The target is a RidA family protein from Actinomycetes: MSSAVTLIRSSSLSDVAEYAYAASAAVGSRLIFLAGACPLNEDGTTAAVGDYAGQAAKAVENMRIALADAGASINDVISTRVLVASSKQKDLGTAWEVVRAAFGDHDVPSTLMGVTVLGYHDQLVEIEAVAAVLDS

The starting design is a 71-residue minibinder: SRVKYLEIDGNSVFIFRLDDGSYVFYIFFKKNSYTYEYRSKEKAKKFDKEKMKELEKTAEKQLEEIKAANA

Predicted complex (target, then binder):
């Protein structure tokens, strides 16, 4: 197994975090910077209008497709940022729980933040990701 | 956690427990890249092993209906 990504745990920081506090990429790895994954249908419309959980699920699956197109998978992700169009922590939590479930044991360093508005019509969730792979 | 993720025949499934204890399933059908939504009337206050077995069977049934509709 030639994983490029190493999750770095802390024995000093709070253990309530649902993510590793850091991750490192192996020397010689290829970095993949994904465009923010949006909950877009193939026709350009936003899926699951008004539904934070449904949009998070769609965004994750669009991210998986983008990763595969770049020769990577979700386990190659080294860092994420989850952007949620809301001022309510409940909505952030809803989107977060979906994203966290998709990543499983690969709990990468992550930022979760509320934003005023996202770029597509009806868009509530966006996921930025960086991945690292060893091509041999 | 009120979200569970699983994979059935290469299709991603998210099971989300709503505030009223009912469930919504988001099933990403790999063949056409479309996400299907199914809202279940089943209710529970938590995901335990017995409830998860029932929900997985529900997800499998819904996926079979999606496959049939797209055959």
């Amino acid at each position: 197994m030639s994983s490029a990504v190493t999750l770095i745990r802390s024995s000093s920081l709070s253990d309530v975090a649902e993510y590793a506090y850091a991750a490192s990429a192996a020397v010689g790895s290829r970095l993949i910077f994904l465009a923010g994954a949006c909950p877009l249908n193939e026709d350009g419309t936003t899926a699951a209008v008004g539904d934070y959980a449904g949009q998070a699920a769609k965004a994750v699956e669009n991210m998986r497709i983008a990763l595969a197109d770049a020769g990577a998978s979700i386990n190659d992700v080294i860092s994420t940022r989850v952007l949620v169009a809301s001022s309510k922590q409940k909505d952030l939590g809803t989107a977060w729980e979906v994203v966290r479930a998709a990543f499983g044991d690969h709990d990468v360093p992550s930022t979760l933040m509320g934003v005023t508005v996202l770029g597509y019509h009806d868009q509530l969730v966006e996921i930025e990701a960086v991945a690292a792979v060893l091509d041999s | 956690s009120r979200v569970k993720y699983l994979e059935i025949d290469g299709n991603s499934v998210f099971i989300f427990r709503l505030d009223d204890g009912s469930y919504v399933f988001y099933i990403f059908f790999k063949k056409n890249s479309y996400t299907y939504e199914y809202r279940s009337k089943e209710k529970a206050k938590k995901f335990d092993k017995e409830k998860m077995k029932e929900l997985e069977k529900t997800a499998e049934k819904q996926l079979e209906e999606i496959k049939a509709a797209n055959a």

The binder lays its β-strands across a mostly helical site. There, the target's Ala53, Gly54, Ala57, Val60, Val98, Ala101 and Ala102 form a nonpolar patch, bordered by the charged Asp51, Lys58, Glu61, Arg64, Lys90 and Glu97. Nothing here is measured: all structures and effects on binding are a model's predictions. Each step alters the parent sequence, the best design up to that point.

## Step 1: Y26Q

After Y26Q, the binder is predicted to bind as before. Its Tyr26 hydrogen-bonds to the target's Asp51 and covers Ala53, Gly54 and Ala57, whereas glutamine only grazes the last two. Binder Arg2 also loses contacts, but new ones from binder Asn32 to the target's Lys58 and Glu61 may compensate. The parent sequence stays.

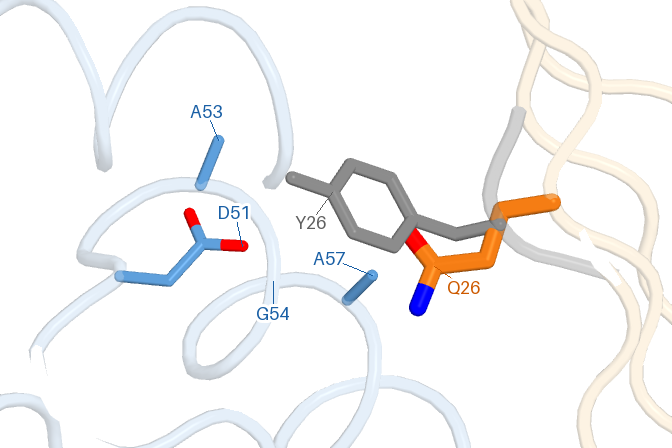
Y26Q beside Asp51, Ala53, Gly54 and Ala57, with the old side chain gray, the new one orange and target residues blue. Here and below, any dashes link polar atoms that lie close in one sampled model; the description keeps to bonds found in a majority of the models.

## Step 2: Y5E and D19N

The Y5E/D19N variant is expected to bind far worse, and is dropped. In the parent, Tyr5 hydrogen-bonds to the target's Arg64 and rests on Ala101 and Ala102, while Asp19 pairs with the target's Lys90. The variant cannot be placed reliably. Either a charge beside the alanines or the lost salt bridge could be responsible.

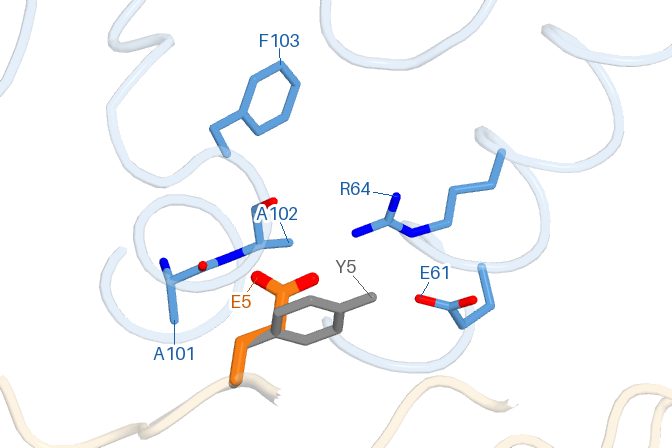
Y5E, overlaid on the parent's pose, near the target's Arg64, Ala101 and Ala102.

## Step 3: V3W and F14L

Predicted affinity falls steeply with V3W and F14L, and both are discarded. The binder's Val3 lies against the target's Glu97, Val98 and Ala101, and its Phe14 spans Ala57, Val60, Glu61, Val98 and Ala102. No dependable binding geometry emerges. Tryptophan may crowd the first spot, or leucine may underfill the second.

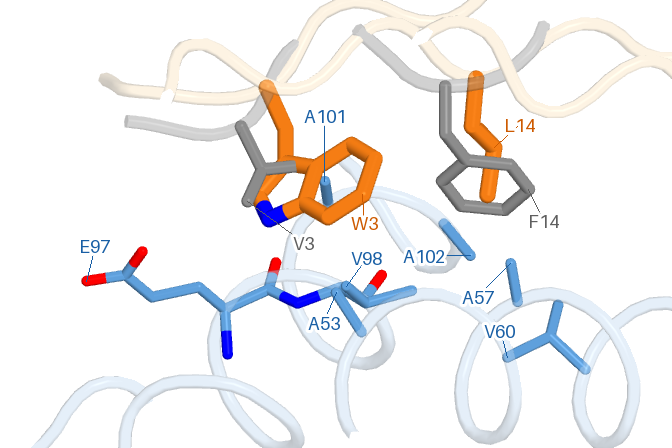
V3W and F14L near the target's Ala57, Val60, Val98 and Ala101.

## Step 4: F16S

After F16S, modelled binding is about the same, so the parent stays. The binder's Phe16 covers the target's Ala53, Thr94 and Val98, while serine just brushes Ala53. Binder Arg2 also loses its bonds to Thr94 and Glu97. The contacts do not explain why these losses cost so little.

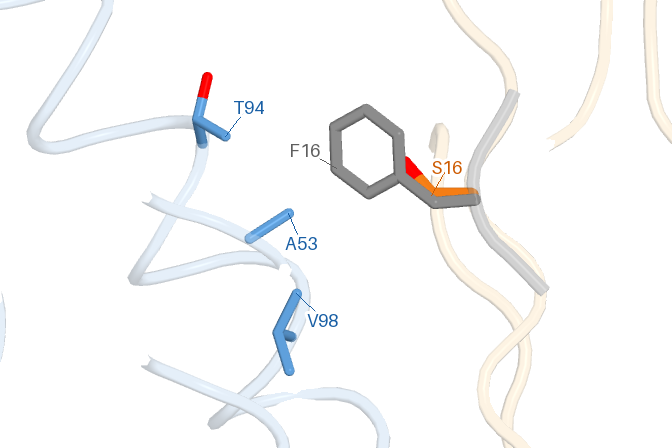
F16S beside the target's Ala53, Thr94 and Val98.

## Step 5: D19E and Y26I

The D19E/Y26I variant is predicted to bind better and becomes the parent sequence. Glu19 does not keep aspartate's salt bridge to the target's Lys90, and Ile26 gives up the bond to Asp51, only skimming Gly54 and Ala57. The binder's Arg2 and Phe16 lose contact with Thr94, but its Glu7 gains a salt bridge to Arg64. That pairing may account for the gain, though neither change can be credited alone.

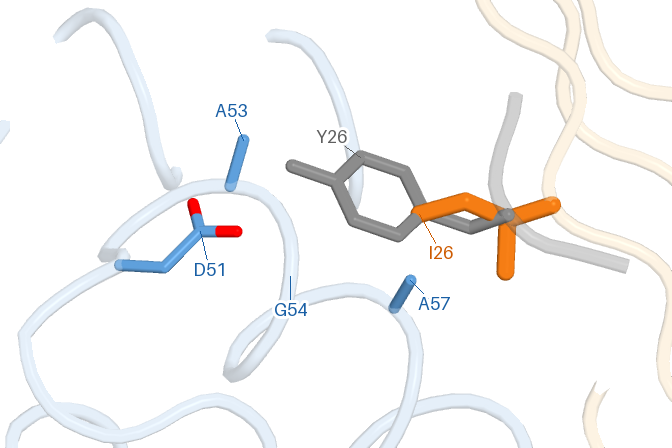
Y26I beside the target's Asp51, Ala53, Gly54 and Ala57.

## Step 6: R2K

Predicted affinity drops sharply with R2K, which is rejected. The parent's Arg2, in a loop, hardly reaches the target's Glu97, yet lysine leaves the complex uncertain despite keeping the charge. Arginine's broader hydrogen-bonding group may matter, but so light a contact does not explain the loss.

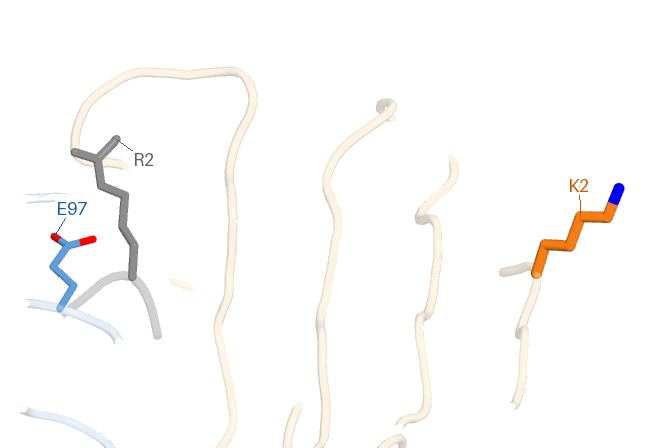
R2K, overlaid on the parent's pose, near the target's Glu97.

## Step 7: S12Q

After S12Q, the binder is expected to bind far more loosely, and the parent stays. Ser12, on the second strand, hydrogen-bonds to the target's Glu61 and Arg64. The variant has no trustworthy placement. Glutamine can also make hydrogen bonds, but is probably too long for this space.

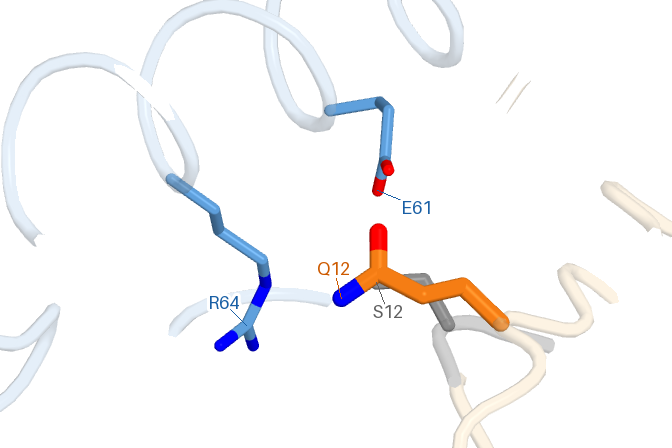
S12Q beside the target's Glu61 and Arg64.

## Step 8: E7I

The E7I variant is predicted to bind much worse and is set aside. Isoleucine cannot replace the salt bridge from binder Glu7 to the target's Arg64, and no reliable complex is found. This suggests that the charge pair helps anchor the first strand.

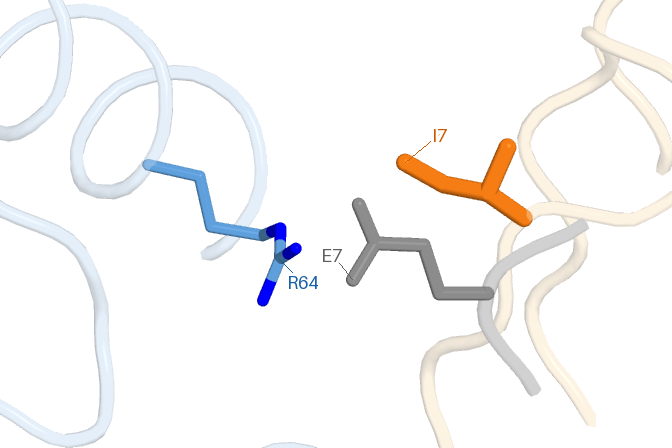
E7I, overlaid on the parent's pose, near the target's Arg64.

## Step 9: S33M

Predicted affinity rises greatly with S33M, which is carried forward. The parent's Ser33, on the fourth strand, has no lasting contact, whereas methionine reaches the target's Gly54. Binder Lys31 also gains a salt bridge to Glu42 and a backbone hydrogen bond to Lys58. A flexible nonpolar chain plausibly fills the space that glycine leaves open, steadying the nearby binder loop.

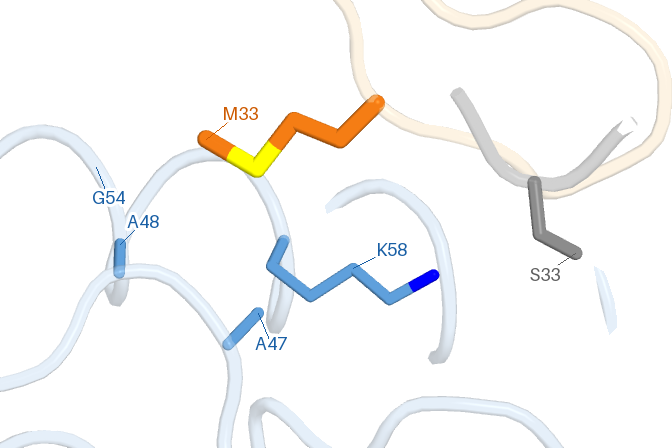
S33M near the target's Gly54 and Lys58, with the old binder overlaid on the new pose.

## Step 10: S12F

After S12F, modelled binding is far weaker, and the change is dropped. Phenylalanine lacks the hydroxyl that links binder Ser12 to the target's Glu61 and Arg64, and the variant's placement is uncertain. As with glutamine, a larger side chain seems not to fit.

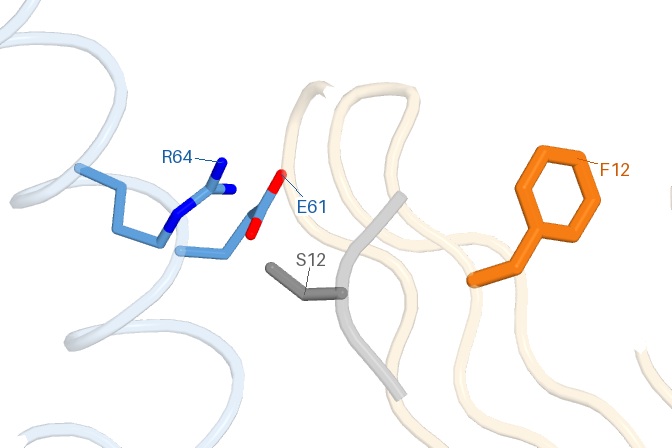
S12F, overlaid on the parent's pose, near the target's Glu61 and Arg64.

## Step 11: K4E

The K4E variant is expected to bind about as well as the parent, which stays. Lysine and glutamate at this first-strand position both merely graze the target's Ala101, probably why reversing the charge matters little.

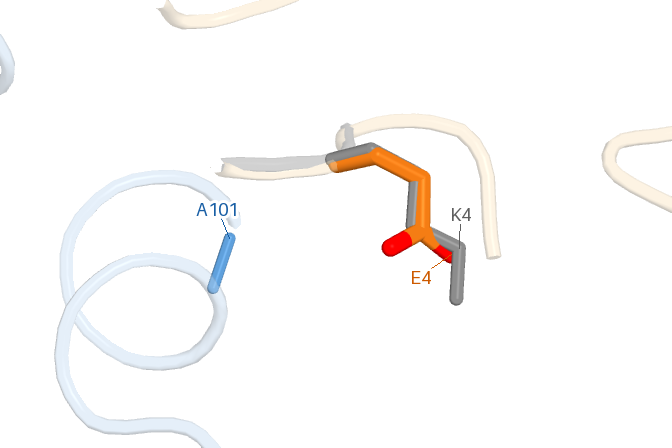
K4E beside the target's Ala101.

## Step 12: I26Y and T58V

Predicted affinity increases with I26Y and T58V, and both enter the parent sequence. Ile26 rests only on the target's Ala57, while tyrosine also covers Asp51, Ala53 and Gly54 and hydrogen-bonds to Asp51. The binder's Arg2 and Phe16 regain Thr94, although its Ser12 loses Arg64 and its Lys31 loses Glu42. Binder position 58, in a helix, makes no steady target contact either way. Tyrosine is thus the likelier cause, but is not tested alone.

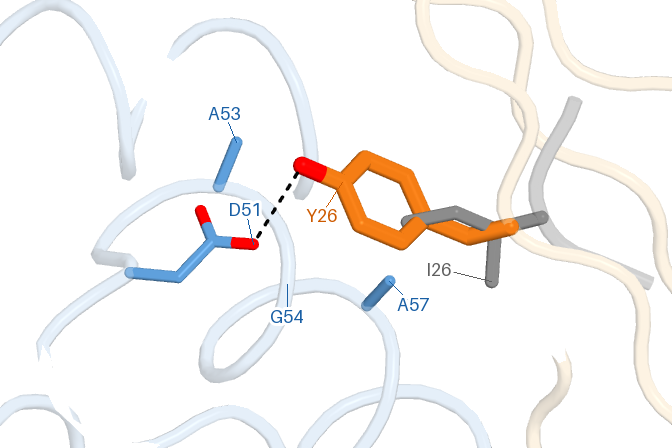
I26Y beside the target's Asp51, Ala53, Gly54 and Ala57.

## Step 13: Y5F

After Y5F, the binder is predicted to bind as before, so Tyr5 is kept. Phenylalanine loses touch with the target's Arg64 but still lies on Ala101 and Ala102. The hydroxyl appears dispensable.

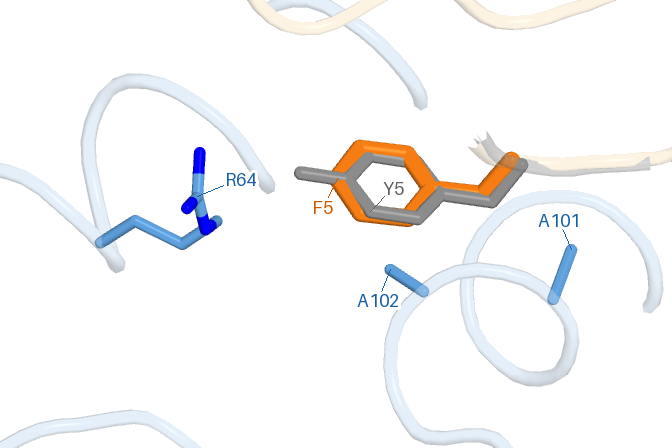
Y5F beside the target's Arg64, Ala101 and Ala102.

## Step 14: Y26H

The Y26H variant is expected to bind worse and is rejected. Histidine keeps the target's Gly54 and Ala57 but misses Asp51 and Ala53, and binder Met33 comes away from Gly54 and Lys58. Since glutamine gave up Asp51 harmlessly before Met33 was present, the disturbed methionine may be part of the cost.

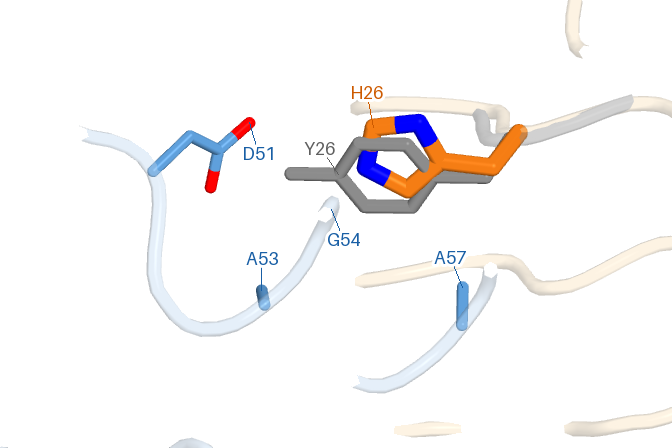
Y26H beside the target's Asp51, Ala53, Gly54 and Ala57.

## Step 15: K4R and K31N

Predicted affinity is maintained with K4R and K31N, and the parent stays. Arg4, like lysine, scarcely meets the target's Ala101. Asn31 preserves the hydrogen bond to Lys58, a backbone interaction, and adds contact with Ile65. The binder's Ser12 and Phe14 settle against Glu61 while its Met33 leaves Lys58, apparently an even trade.

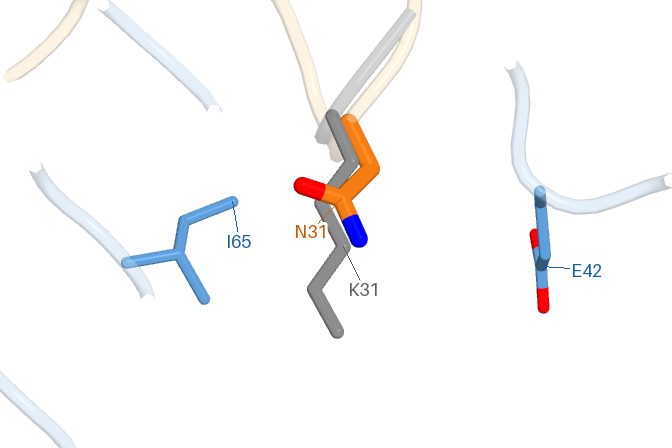
K31N near the target's Glu42 and Ile65.

## Step 16: F16Y and F29Y

After F16Y and F29Y, modelled binding is about the same, and neither is kept. Tyr16 retains the target's Ala53 and Thr94 but loses Val98, a loss that serine also tolerated. Binder position 29 has no regular target contact with either ring.

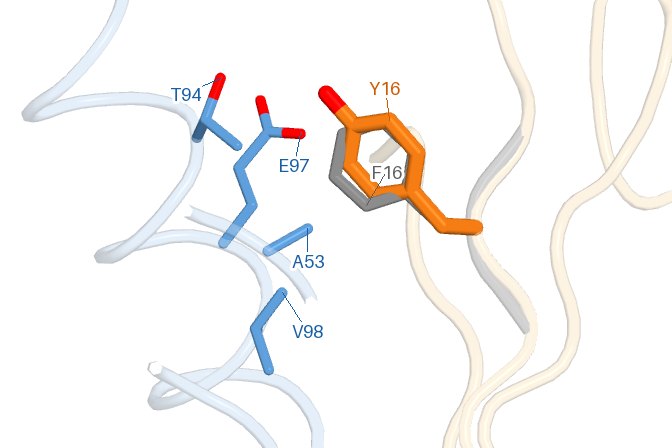
F16Y beside the target's Ala53, Thr94, Glu97 and Val98.

## Step 17: M33K

The M33K variant is predicted to bind far worse and is discarded. Methionine lies against the target's Gly54 and Lys58, whereas lysine sits by Glu42 and Ile65, with a backbone hydrogen bond to Lys58. Binder Phe28 loses Ala57 and Lys58, and binder Lys31 loses its backbone bond. Gains at the target's Glu61 and Lys90 do not compensate. A positive charge probably suits the pocket beside Lys58 poorly.

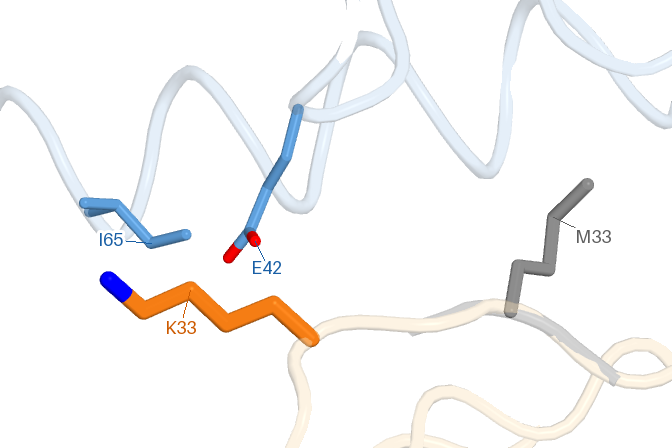
M33K near the target's Glu42 and Ile65, with the old binder overlaid on the new pose.

## Step 18: F16K

Predicted affinity holds with F16K, and the parent stays. Of phenylalanine's partners on the target, lysine keeps Ala53 but not Thr94 or Val98, and binder Arg2 loses its hydrogen bonds to Thr94 and Glu97. Position 16 again appears permissive.

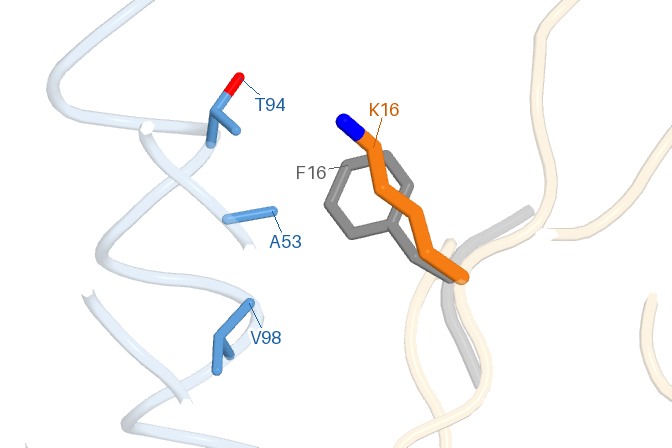
F16K beside the target's Ala53, Thr94 and Val98.

## Step 19: V3A

After V3A, the binder is expected to bind tighter, and the change is kept. Alanine still meets the target's Glu97 and Val98 but no longer Ala101. Binder Glu19 gains a salt bridge to Lys90, while binder Met33 loses Gly54. The smaller side chain may let the sheet settle differently against the helix.

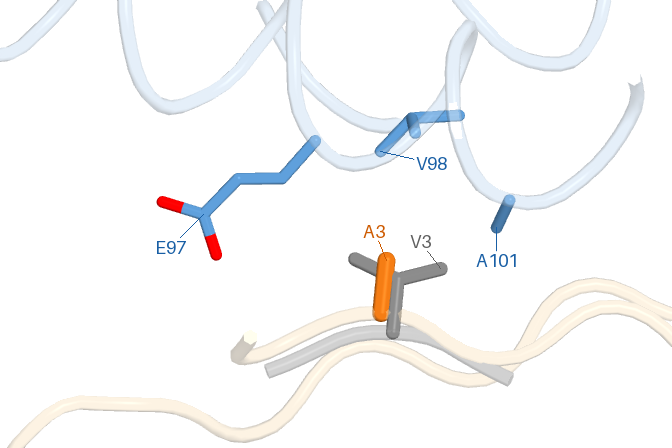
V3A beside the target's Glu97, Val98 and Ala101.

## What the target favors

The best design carries V3A, D19E, S33M and T58V, with Tyr26 restored: SRAKYLEIDGNSVFIFRLEDGSYVFYIFFKKNMYTYEYRSKEKAKKFDKEKMKELEKVAEKQLEEIKAANA

It is predicted to bind far better than the starting design, and its interface is modelled with confidence.

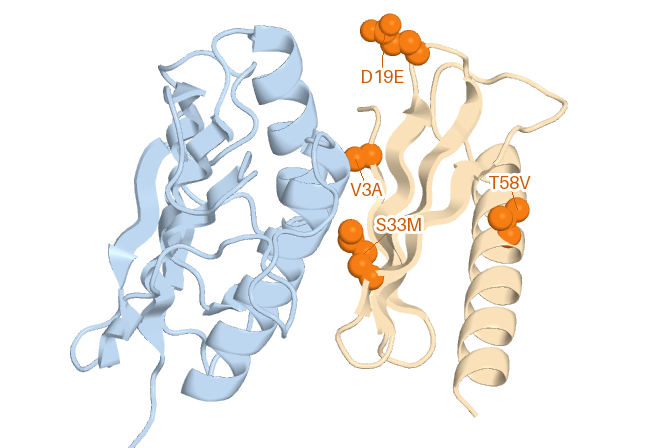
The final complex, with the target pale blue, the binder pale orange and side chains that differ from the start as orange spheres.

The predictions favor a sheet that covers the target's nonpolar patch with aromatic rings at binder positions 5, 14, 26 and 28, although Phe14 is never changed alone and Phe28 is never varied. Tyrosine or phenylalanine serves at position 5. With the flexible, nonpolar Met33 in place against the target's Lys58, tyrosine is preferred at position 26, where it reaches Asp51. At position 3, alanine is preferred to valine.

Around the rim, the predictions favor binder Arg2 by the target's Glu97, an acidic Glu7 opposite Arg64, and a small, polar Ser12 by Glu61 and Arg64. Binder Glu19 pairs with Lys90, though its own contribution is not isolated. Positions 4 and 16 tolerate varied side chains.

The changes predicted to be costly are larger residues at position 12, isoleucine at 7, lysine at 2 or 33, histidine at 26, and the pairs Y5E/D19N and V3W/F14L.